The target is a bacterial Ig-like domain-containing protein from an unclassified Pseudomonas, and the sequence used may be a single domain of it. The binding site spans strands and a neighboring loop, offering hydrophobic side chains beside polar and acidic ones.

Target sequence: MSTPIVDKPEIILPTEGAEESLRPTFIGTAIIGGKVTVALHDGTVLGSVDVMSSGQWQVPSLSSWEKGKYKVKARQNVGGVDSEWTELRTFTVVG

The binder is a nanobody, numbered sequentially along its chain, and it started as: EVQLVESGGGLVQAGGSLRLSCVASGITVSKSALAWYRQPPGNERDWVATIYSGHIKYADSVKGRFTVSRDNAKNTLYLQMNSLEPEDTATYYCWDSLNRIWGQGTLVTVSS

Backbone model:
């Protein structure tokens, strides 16, 4: 079975090195019709959402985070095919 | 080709104000994910503020003193800096998150 290549999504917020409140929201762009998964660097899934008709996606935080430095990545699924993960995005939860 | 050109830096006394400009070409500032970063002498680049769509965020260290705005007719991003402190001394950079492009930077020196 062939597996076509799907482009990675883009993480827009937080921007590299940004400070976030205790409930960060992850915002980016991806292929319309796709589903985006956001995860910590260790693979812990933070959420999965459908890409909006604008091409934007958002993954809110359902609970407060501990203060500290974090790294997240995202990938998308289009038509049953997963993209590769993005490079890690670094940010700091400050409160 | 995307280009960002900062200007407006200079020497100012503590308590003073400056407005920095970032003139963009190859992108439309109203549709872009843009940010200000600063690099104090001998230190790493620190995030200052981000503007994207309806989202505007500031680092805690500048909140209430700095304001980001845009002039769509001039395709320009601004950073209004008030109540400047010596700790604000840095080279300030404009960043386009979507294209991953930095400007050349503009130096701000705040004297006591």
């Amino acid at each position: 079975m062939s597996t076509p290549i799907v482009d990675k999504p883009e993480i827009i917020l937080p921007t590299e090195g940004a400070e976030e409140s205790l409930r960060p929201t992850f915002i980016g762009t991806a292929i319309i019709g796709g589903k985006v998964t956001v995860a910590l660097h260790d693979g812990t899934v933070l959420g999965s959402v459908d890409v909006m008709s604008s091409g934007q996606w958002q993954v809110p935080s359902l609970s407060s985070w501990e203060k500290g430095k974090y790294k997240v990545k995202a990938r998308q699924n289009v038509g049953g095919v997963d993209s590769e993960w993005t490079e890690l995005r670094t940010f700091t939860v400050v409160g | 080709e995307v280009q960002l050109v900062e200007s407006g830096g200079g020497l100012v006394q503590a308590g003073g104000s400056l407005r920095l400009s970032c003139v963009a070409s190859g992108i439309t500032v109203s549709k872009s994910a843009l940010a200000w970063y600063r690099q104090p002498p001998g230190n790493e680049r620190d995030w200052v503020a981000t503007i994207y769509s309806g989202h505007i965020k500031y680092a805690d260290s500048v909140k209430g003193r700095f304001t980001v705005s845009r002039d769509n007719a001039k395709n320009t991003l601004y950073l209004q800096m008030n109540s400047l402190e010596p700790e604000d001394t840095a080279t300030y950079y404009c960043w386009d998150s979507l294209n991953r492009i930095w400007g050349q930077g503009t130096l701000v020196t705040v004297s006591s």

All structures were modeled, so every effect on binding is a prediction rather than a measurement.

At the start, the binder's framework residues Y37, W47 and D60 lay along the target's T15–E19 loop. In CDR2, T50 hydrogen-bonded to target T15, K57 formed a salt bridge with target E20, and Y52 and H55 together covered a hydrophobic patch of target I12, L13 and I27. L98 in CDR3 also rested on target I12. Substitutions always refer to the binder, and each variant was built on the best design so far and compared with it.

## Variant 1

With A59L/R100H, predicted affinity fell sharply. A59 in CDR2 had only grazed target E19, while R100 in CDR3 sat near the similarly charged target R89. Histidine should ease that repulsion, but the variant had no reliable binding pose. Leucine may have been too bulky beside the acidic loop.

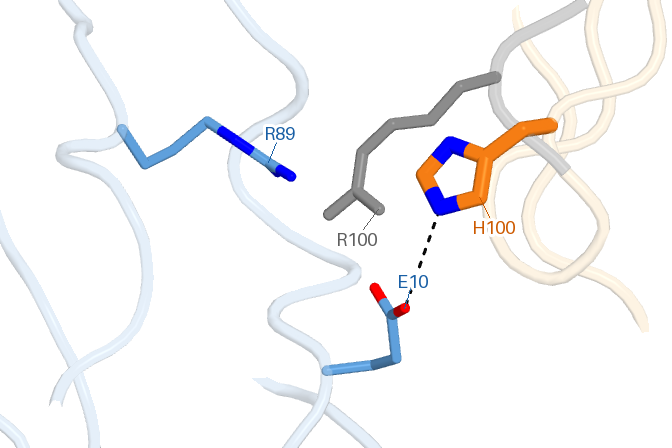
R100H is shown with target E10 and R89, with the old side chain gray, the new one orange and target residues blue. Each close-up shows one of several predicted models, with close polar atoms joined by dashes; the text follows the consensus of the predictions, so the two can differ.

## Variant 2

Predicted affinity fell with Y52F/L98F. F52 kept tyrosine's contacts with target I12 and L13 and added I27, F98 still lay against target I12, and binder R100 was no longer close to target R89. These changes look harmless or helpful, so the contacts do not explain the loss.

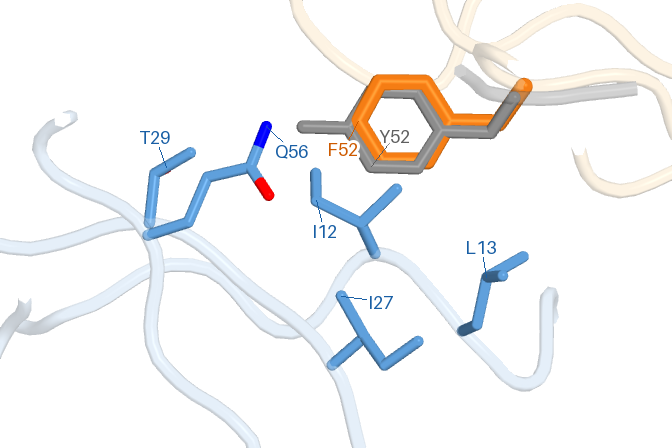
Y52F is shown with target I12, L13, I27, T29 and Q56.

## Variant 3

Y52L/A59L brought a steep fall in predicted affinity, and the complex could not be modeled with confidence. Leucine lacks the broad ring that Y52 had laid on target I12 and L13. However, A59L had now appeared in two large losses, so either substitution could have been responsible.

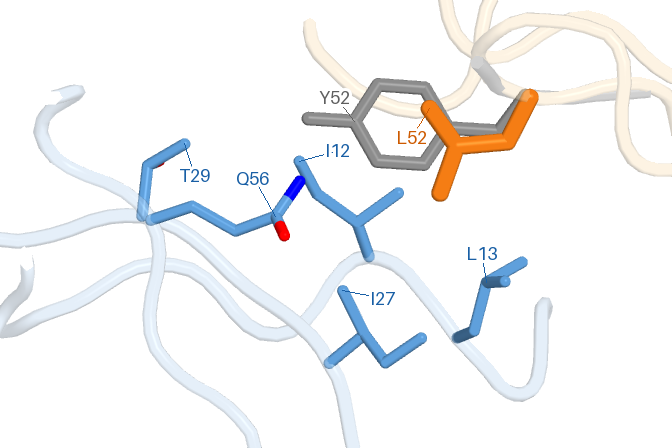
Y52L is overlaid on the earlier pose, with target I12, L13, I27, T29 and Q56.

## Variant 4

Under Y52S/H55K, predicted affinity dropped far, and no convincing pose emerged. Both original rings had covered the target's hydrophobic patch. A small serine and a charged lysine are probably poor partners for such a surface.

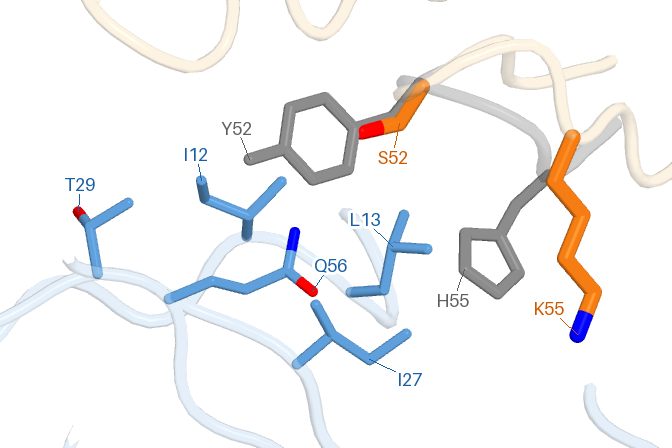
Y52S and H55K are overlaid on the earlier pose, with target I12, L13, I27, T29 and Q56.

## Variant 5

T50Y/K57Y lowered predicted affinity greatly, leaving the binder's placement uncertain. Two polar contacts were at stake: T50's hydrogen bond to target T15 and K57's salt bridge with target E20. Tyrosine is much larger than threonine and lacks lysine's charge, so plausibly it could replace neither.

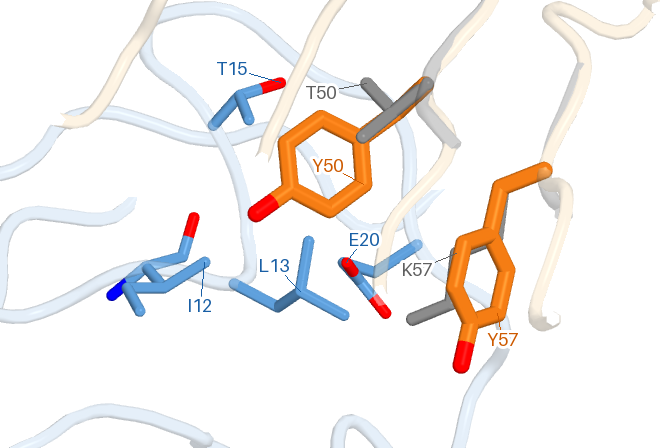
T50Y and K57Y are overlaid on the earlier pose, with target I12, L13, T15 and E20.

## Variant 6

For A33S/L98A, predicted affinity fell heavily, with no dependable pose. A33 in CDR1 had just brushed target I12, whereas L98 had packed against it. Shortening the leucine and placing a hydroxyl nearby probably left that isoleucine with less nonpolar cover.

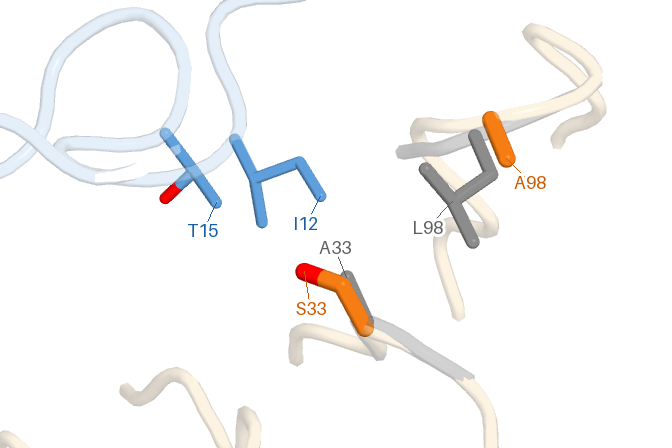
L98A and A33S are overlaid on the earlier pose, with target I12 and T15.

## Variant 7

Y52F/S97R sent predicted affinity sharply down, and the modeled complex became unreliable. S97 in CDR3 had lightly touched target I12 and T15. Because F52 had held a pose in variant 2, suspicion falls on the long, charged arginine, which may not fit where serine did.

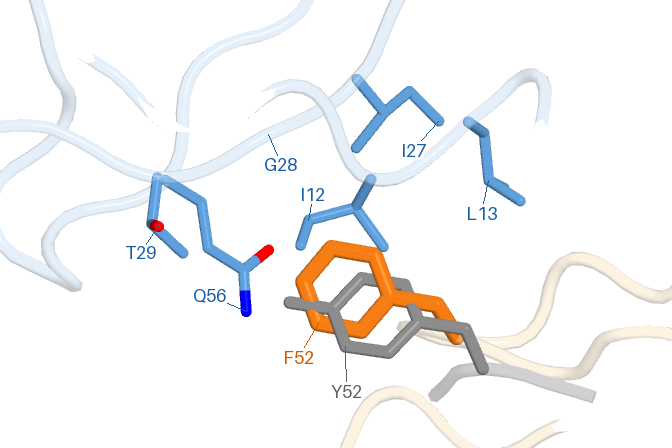
Y52F is shown with target I12, L13, I27, G28, T29 and Q56.

## Variant 8

With Y52W/S53L, predicted affinity rose, and this became the best design so far. Tyrosine had contacted target I12 and L13, while tryptophan's double ring also reached I27, T29 and Q56. S53 had made no lasting contact, and L53 only grazed target Q56. Binder H55 lost its contact with target I27. The wider tryptophan footprint is the likelier source of the gain, though the two substitutions were not tested separately.

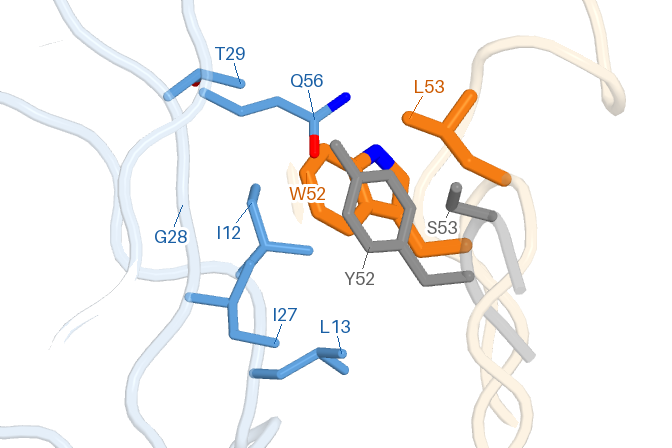
Y52W and S53L are shown with target I12, L13, I27, G28, T29 and Q56.

## Variant 9

Predicted affinity went down with W52Y/H55Y. Y55 touched target I27 as well as L13, improving on histidine's reach, but tyrosine at 52 gave up target I27, T29 and Q56. The lost coverage apparently outweighed anything gained, so W52 stayed.

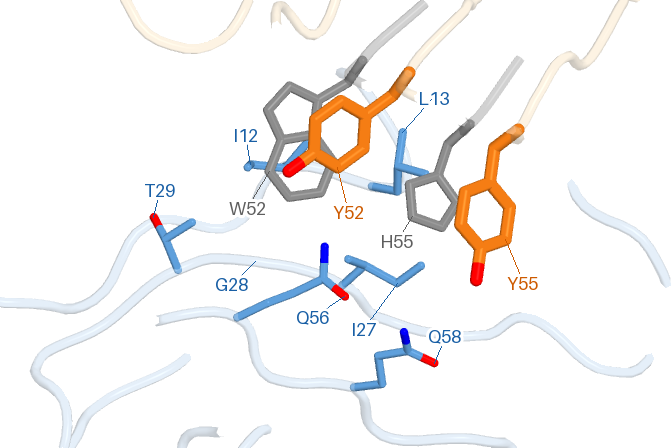
W52Y and H55Y are shown with target I12, L13, I27, G28, T29, Q56 and Q58.

## Variant 10

S32A/H55Y raised predicted affinity, and both substitutions were carried forward. Position 32 in CDR1 made no stable target contact as serine or alanine. H55 had packed only on target L13, whereas Y55 added I27 and a hydrogen bond to target Q58. Tyrosine suits such a border, with a ring for the hydrophobic side and a hydroxyl for the polar side. That bond was absent in variant 9, suggesting that Y55 works best beside W52, although A32 may also have contributed.

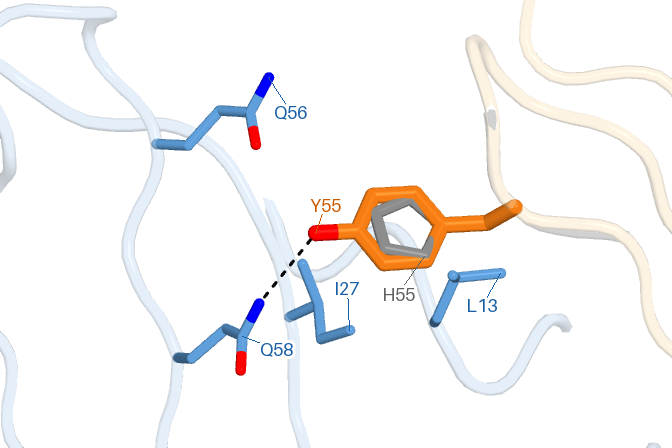
H55Y is shown with target L13, I27, Q56 and Q58.

## Variant 11

Y55T/L98Y produced a large fall in predicted affinity and no trustworthy pose. Threonine is probably too short to span target L13, I27 and Q58 as Y55 had. L98, by now lying against target E10 as well as I12, gave way to a larger ring that may have crowded them.

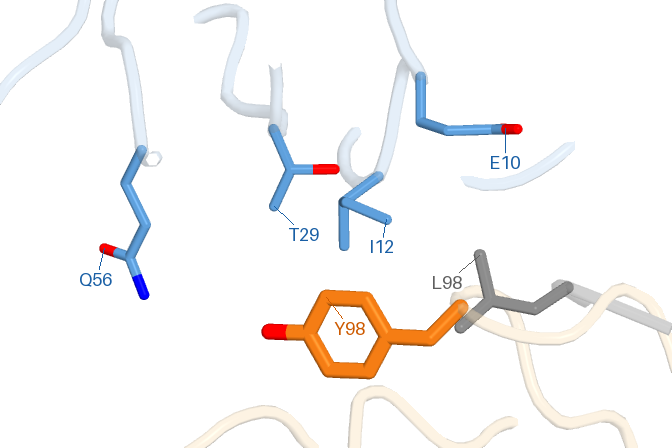
L98Y is shown with target E10, I12, T29 and Q56.

## Variant 12

After A59V/L98F, predicted affinity fell a long way, and the binder had no clear placement. Valine added bulk where A59 had skimmed target E19, and phenylalanine replaced the leucine on target E10 and I12. F98 had kept a pose in variant 2, in a different background, which hints that position 59 tolerates little enlargement.

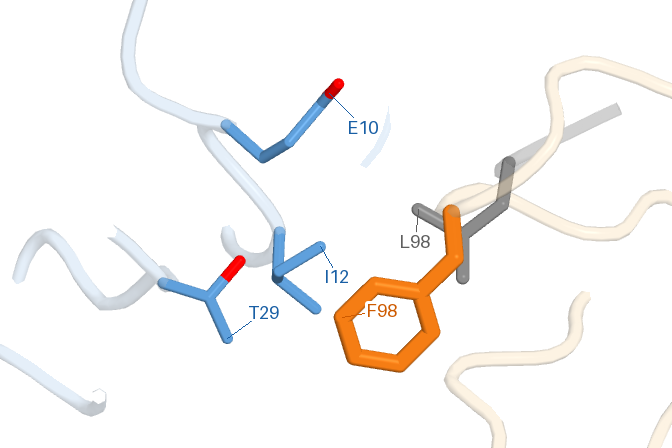
L98F is shown with target E10, I12 and T29.

## Variant 13

With W52Y/Y55L, predicted affinity dropped steeply. Position 52 retreated to target I12 and L13, and L55 kept only target L13, losing I27 and the hydrogen bond to Q58. A new salt bridge between binder R100 and target E10 evidently could not make up for the smaller footprint.

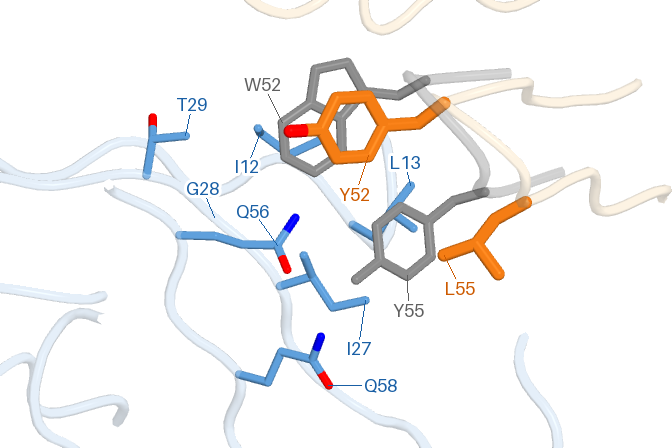
W52Y and Y55L are shown with target I12, L13, I27, G28, T29, Q56 and Q58.

## Variant 14

Y55L/S97A cut predicted affinity sharply. L55 again lost target I27 and Q58, while A97 brushed target T15 just as serine had. This time W52 remained and even added target G28, and binder R100 again paired with target E10. The result suggests that hydrophobicity alone is insufficient at 55, where tyrosine's reach and hydroxyl seem to matter.

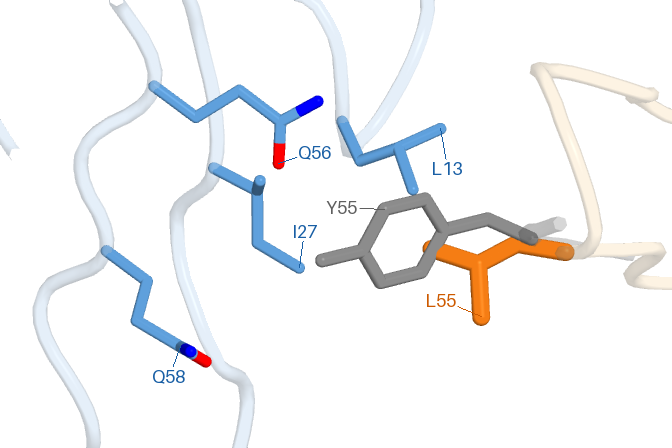
Y55L is shown with target L13, I27, Q56 and Q58.

## Variant 15

Predicted affinity fell far with T50L/L98A, which could not be placed confidently on the target. Leucine's side chain cannot make T50's hydrogen bond to target T15, and alanine offers little of L98's packing against target E10 and I12. Either loss might have been enough.

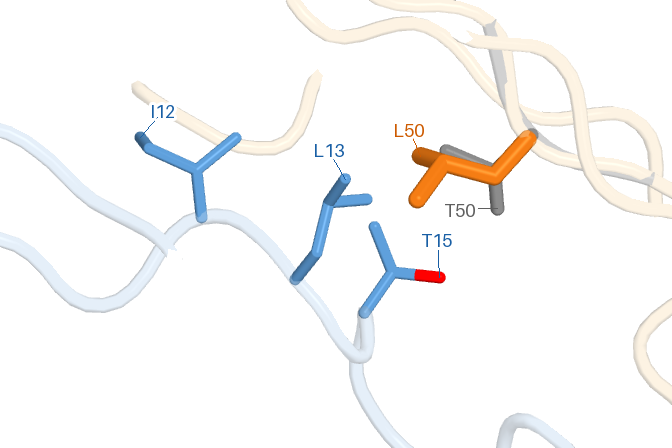
T50L is overlaid on the earlier pose, with target I12, L13 and T15.

## Variant 16

T50D/S97R led to a deep fall in predicted affinity, without a credible pose. Both original residues had touched target T15, S97 only lightly. Their replacements would bring two charges against that uncharged residue, and charged groups are costly to shield from water.

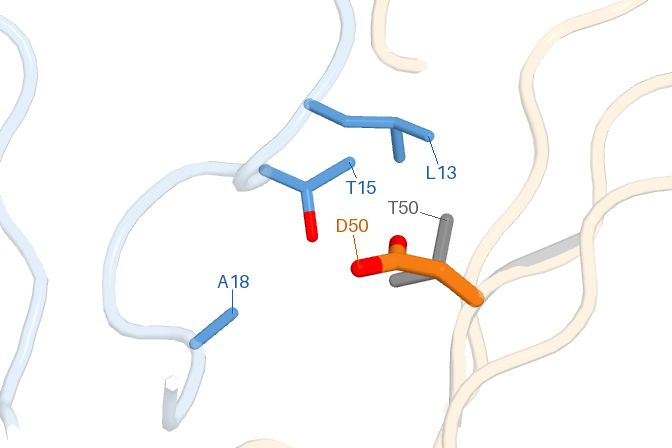
T50D is overlaid on the earlier pose, with target L13, T15 and A18.

## Variant 17

For A33D/T50I, predicted affinity was much lower and the pose was unresolved. Isoleucine branches like threonine but lacks a hydroxyl to bond with target T15. Aspartate put a charge where A33 had grazed the hydrophobic target I12. Both are plausible liabilities.

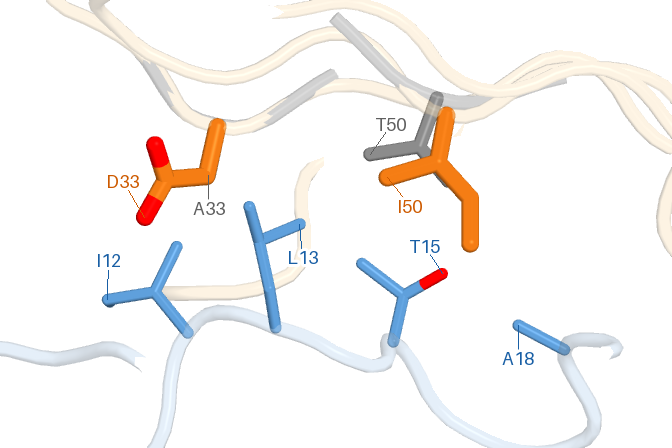
T50I and A33D are overlaid on the earlier pose, with target I12, L13, T15 and A18.

## Variant 18

Predicted affinity rose with G54Q/R100K, making it the best design so far. Neither glycine nor glutamine at 54 in CDR2 made a persistent target contact. R100 had none in the parent design either, and K100 sat near the positive target R89, which would normally be unfavorable. The contacts do not account for this gain, though an effect on loop shape is possible.

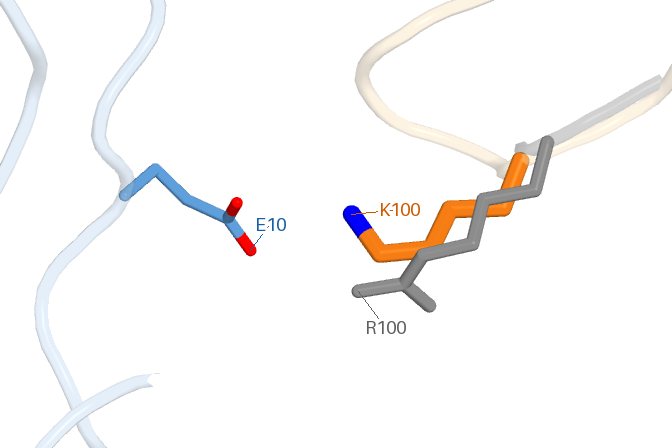
R100K is shown with target E10.

## Variant 19

T50N/W52M caused predicted affinity to fall sharply, and no reliable complex was obtained. Asparagine can form hydrogen bonds but may not reproduce threonine's fit against target T15. Flexible methionine is unlikely to match tryptophan's flat coverage of target I12, L13, I27, T29 and Q56.

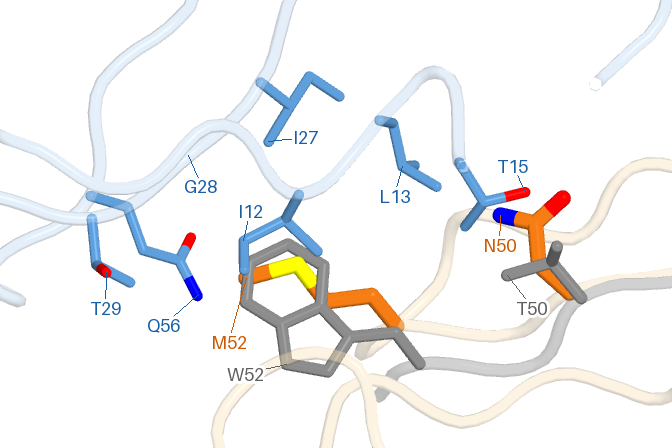
W52M and T50N are overlaid on the earlier pose, with target I12, L13, T15, I27, G28, T29 and Q56.

## The final design

The best design overall was variant 18, carrying S32A/Y52W/S53L/G54Q/H55Y/R100K. Its predicted affinity was far above that of the starting design, and its interface was modeled with confidence.

Final sequence: EVQLVESGGGLVQAGGSLRLSCVASGITVSKAALAWYRQPPGNERDWVATIWLQYIKYADSVKGRFTVSRDNAKNTLYLQMNSLEPEDTATYYCWDSLNKIWGQGTLVTVSS

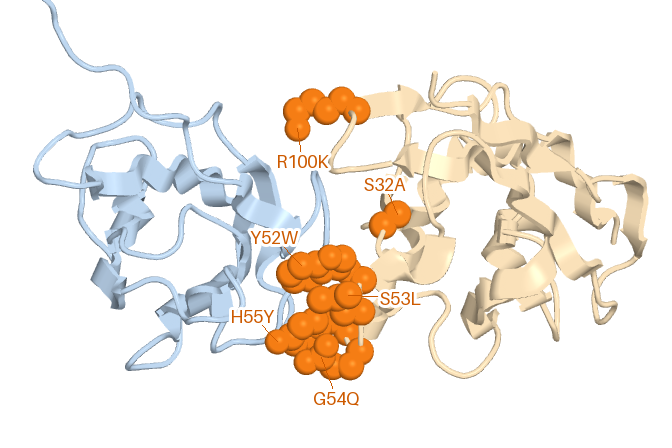
The whole final complex is shown with the target pale blue, the binder pale orange and the side chains that differ from the start as orange spheres.

## What this target wants

The predictions favor broad aromatic coverage of the target's hydrophobic patch. Tryptophan at binder position 52 spanned target I12, L13, I27, T29 and Q56, while tyrosine at 55 combined packing on target L13 and I27 with a hydrogen bond to Q58. Leucine at 98 covered target E10 and I12, and no variant with alanine or an aromatic ring there came out ahead.

Along the target's loop, the models favor keeping the small, hydrogen-bonding T50 against target T15. The binder's framework, never varied, supplied further hydrogen bonds: Y37 to the backbone of target E16, W47 to target T15, and D60 through its backbone to target E19. Salt bridges were a weaker guide, since binder K57's pairing with target E20 was absent from the final interface.

Because substitutions came in pairs, individual blame remains an inference. With that caution, the predictions argue against replacing T50, shrinking W52 or Y55, enlarging A59, making A33 polar or charged, and putting arginine at 97.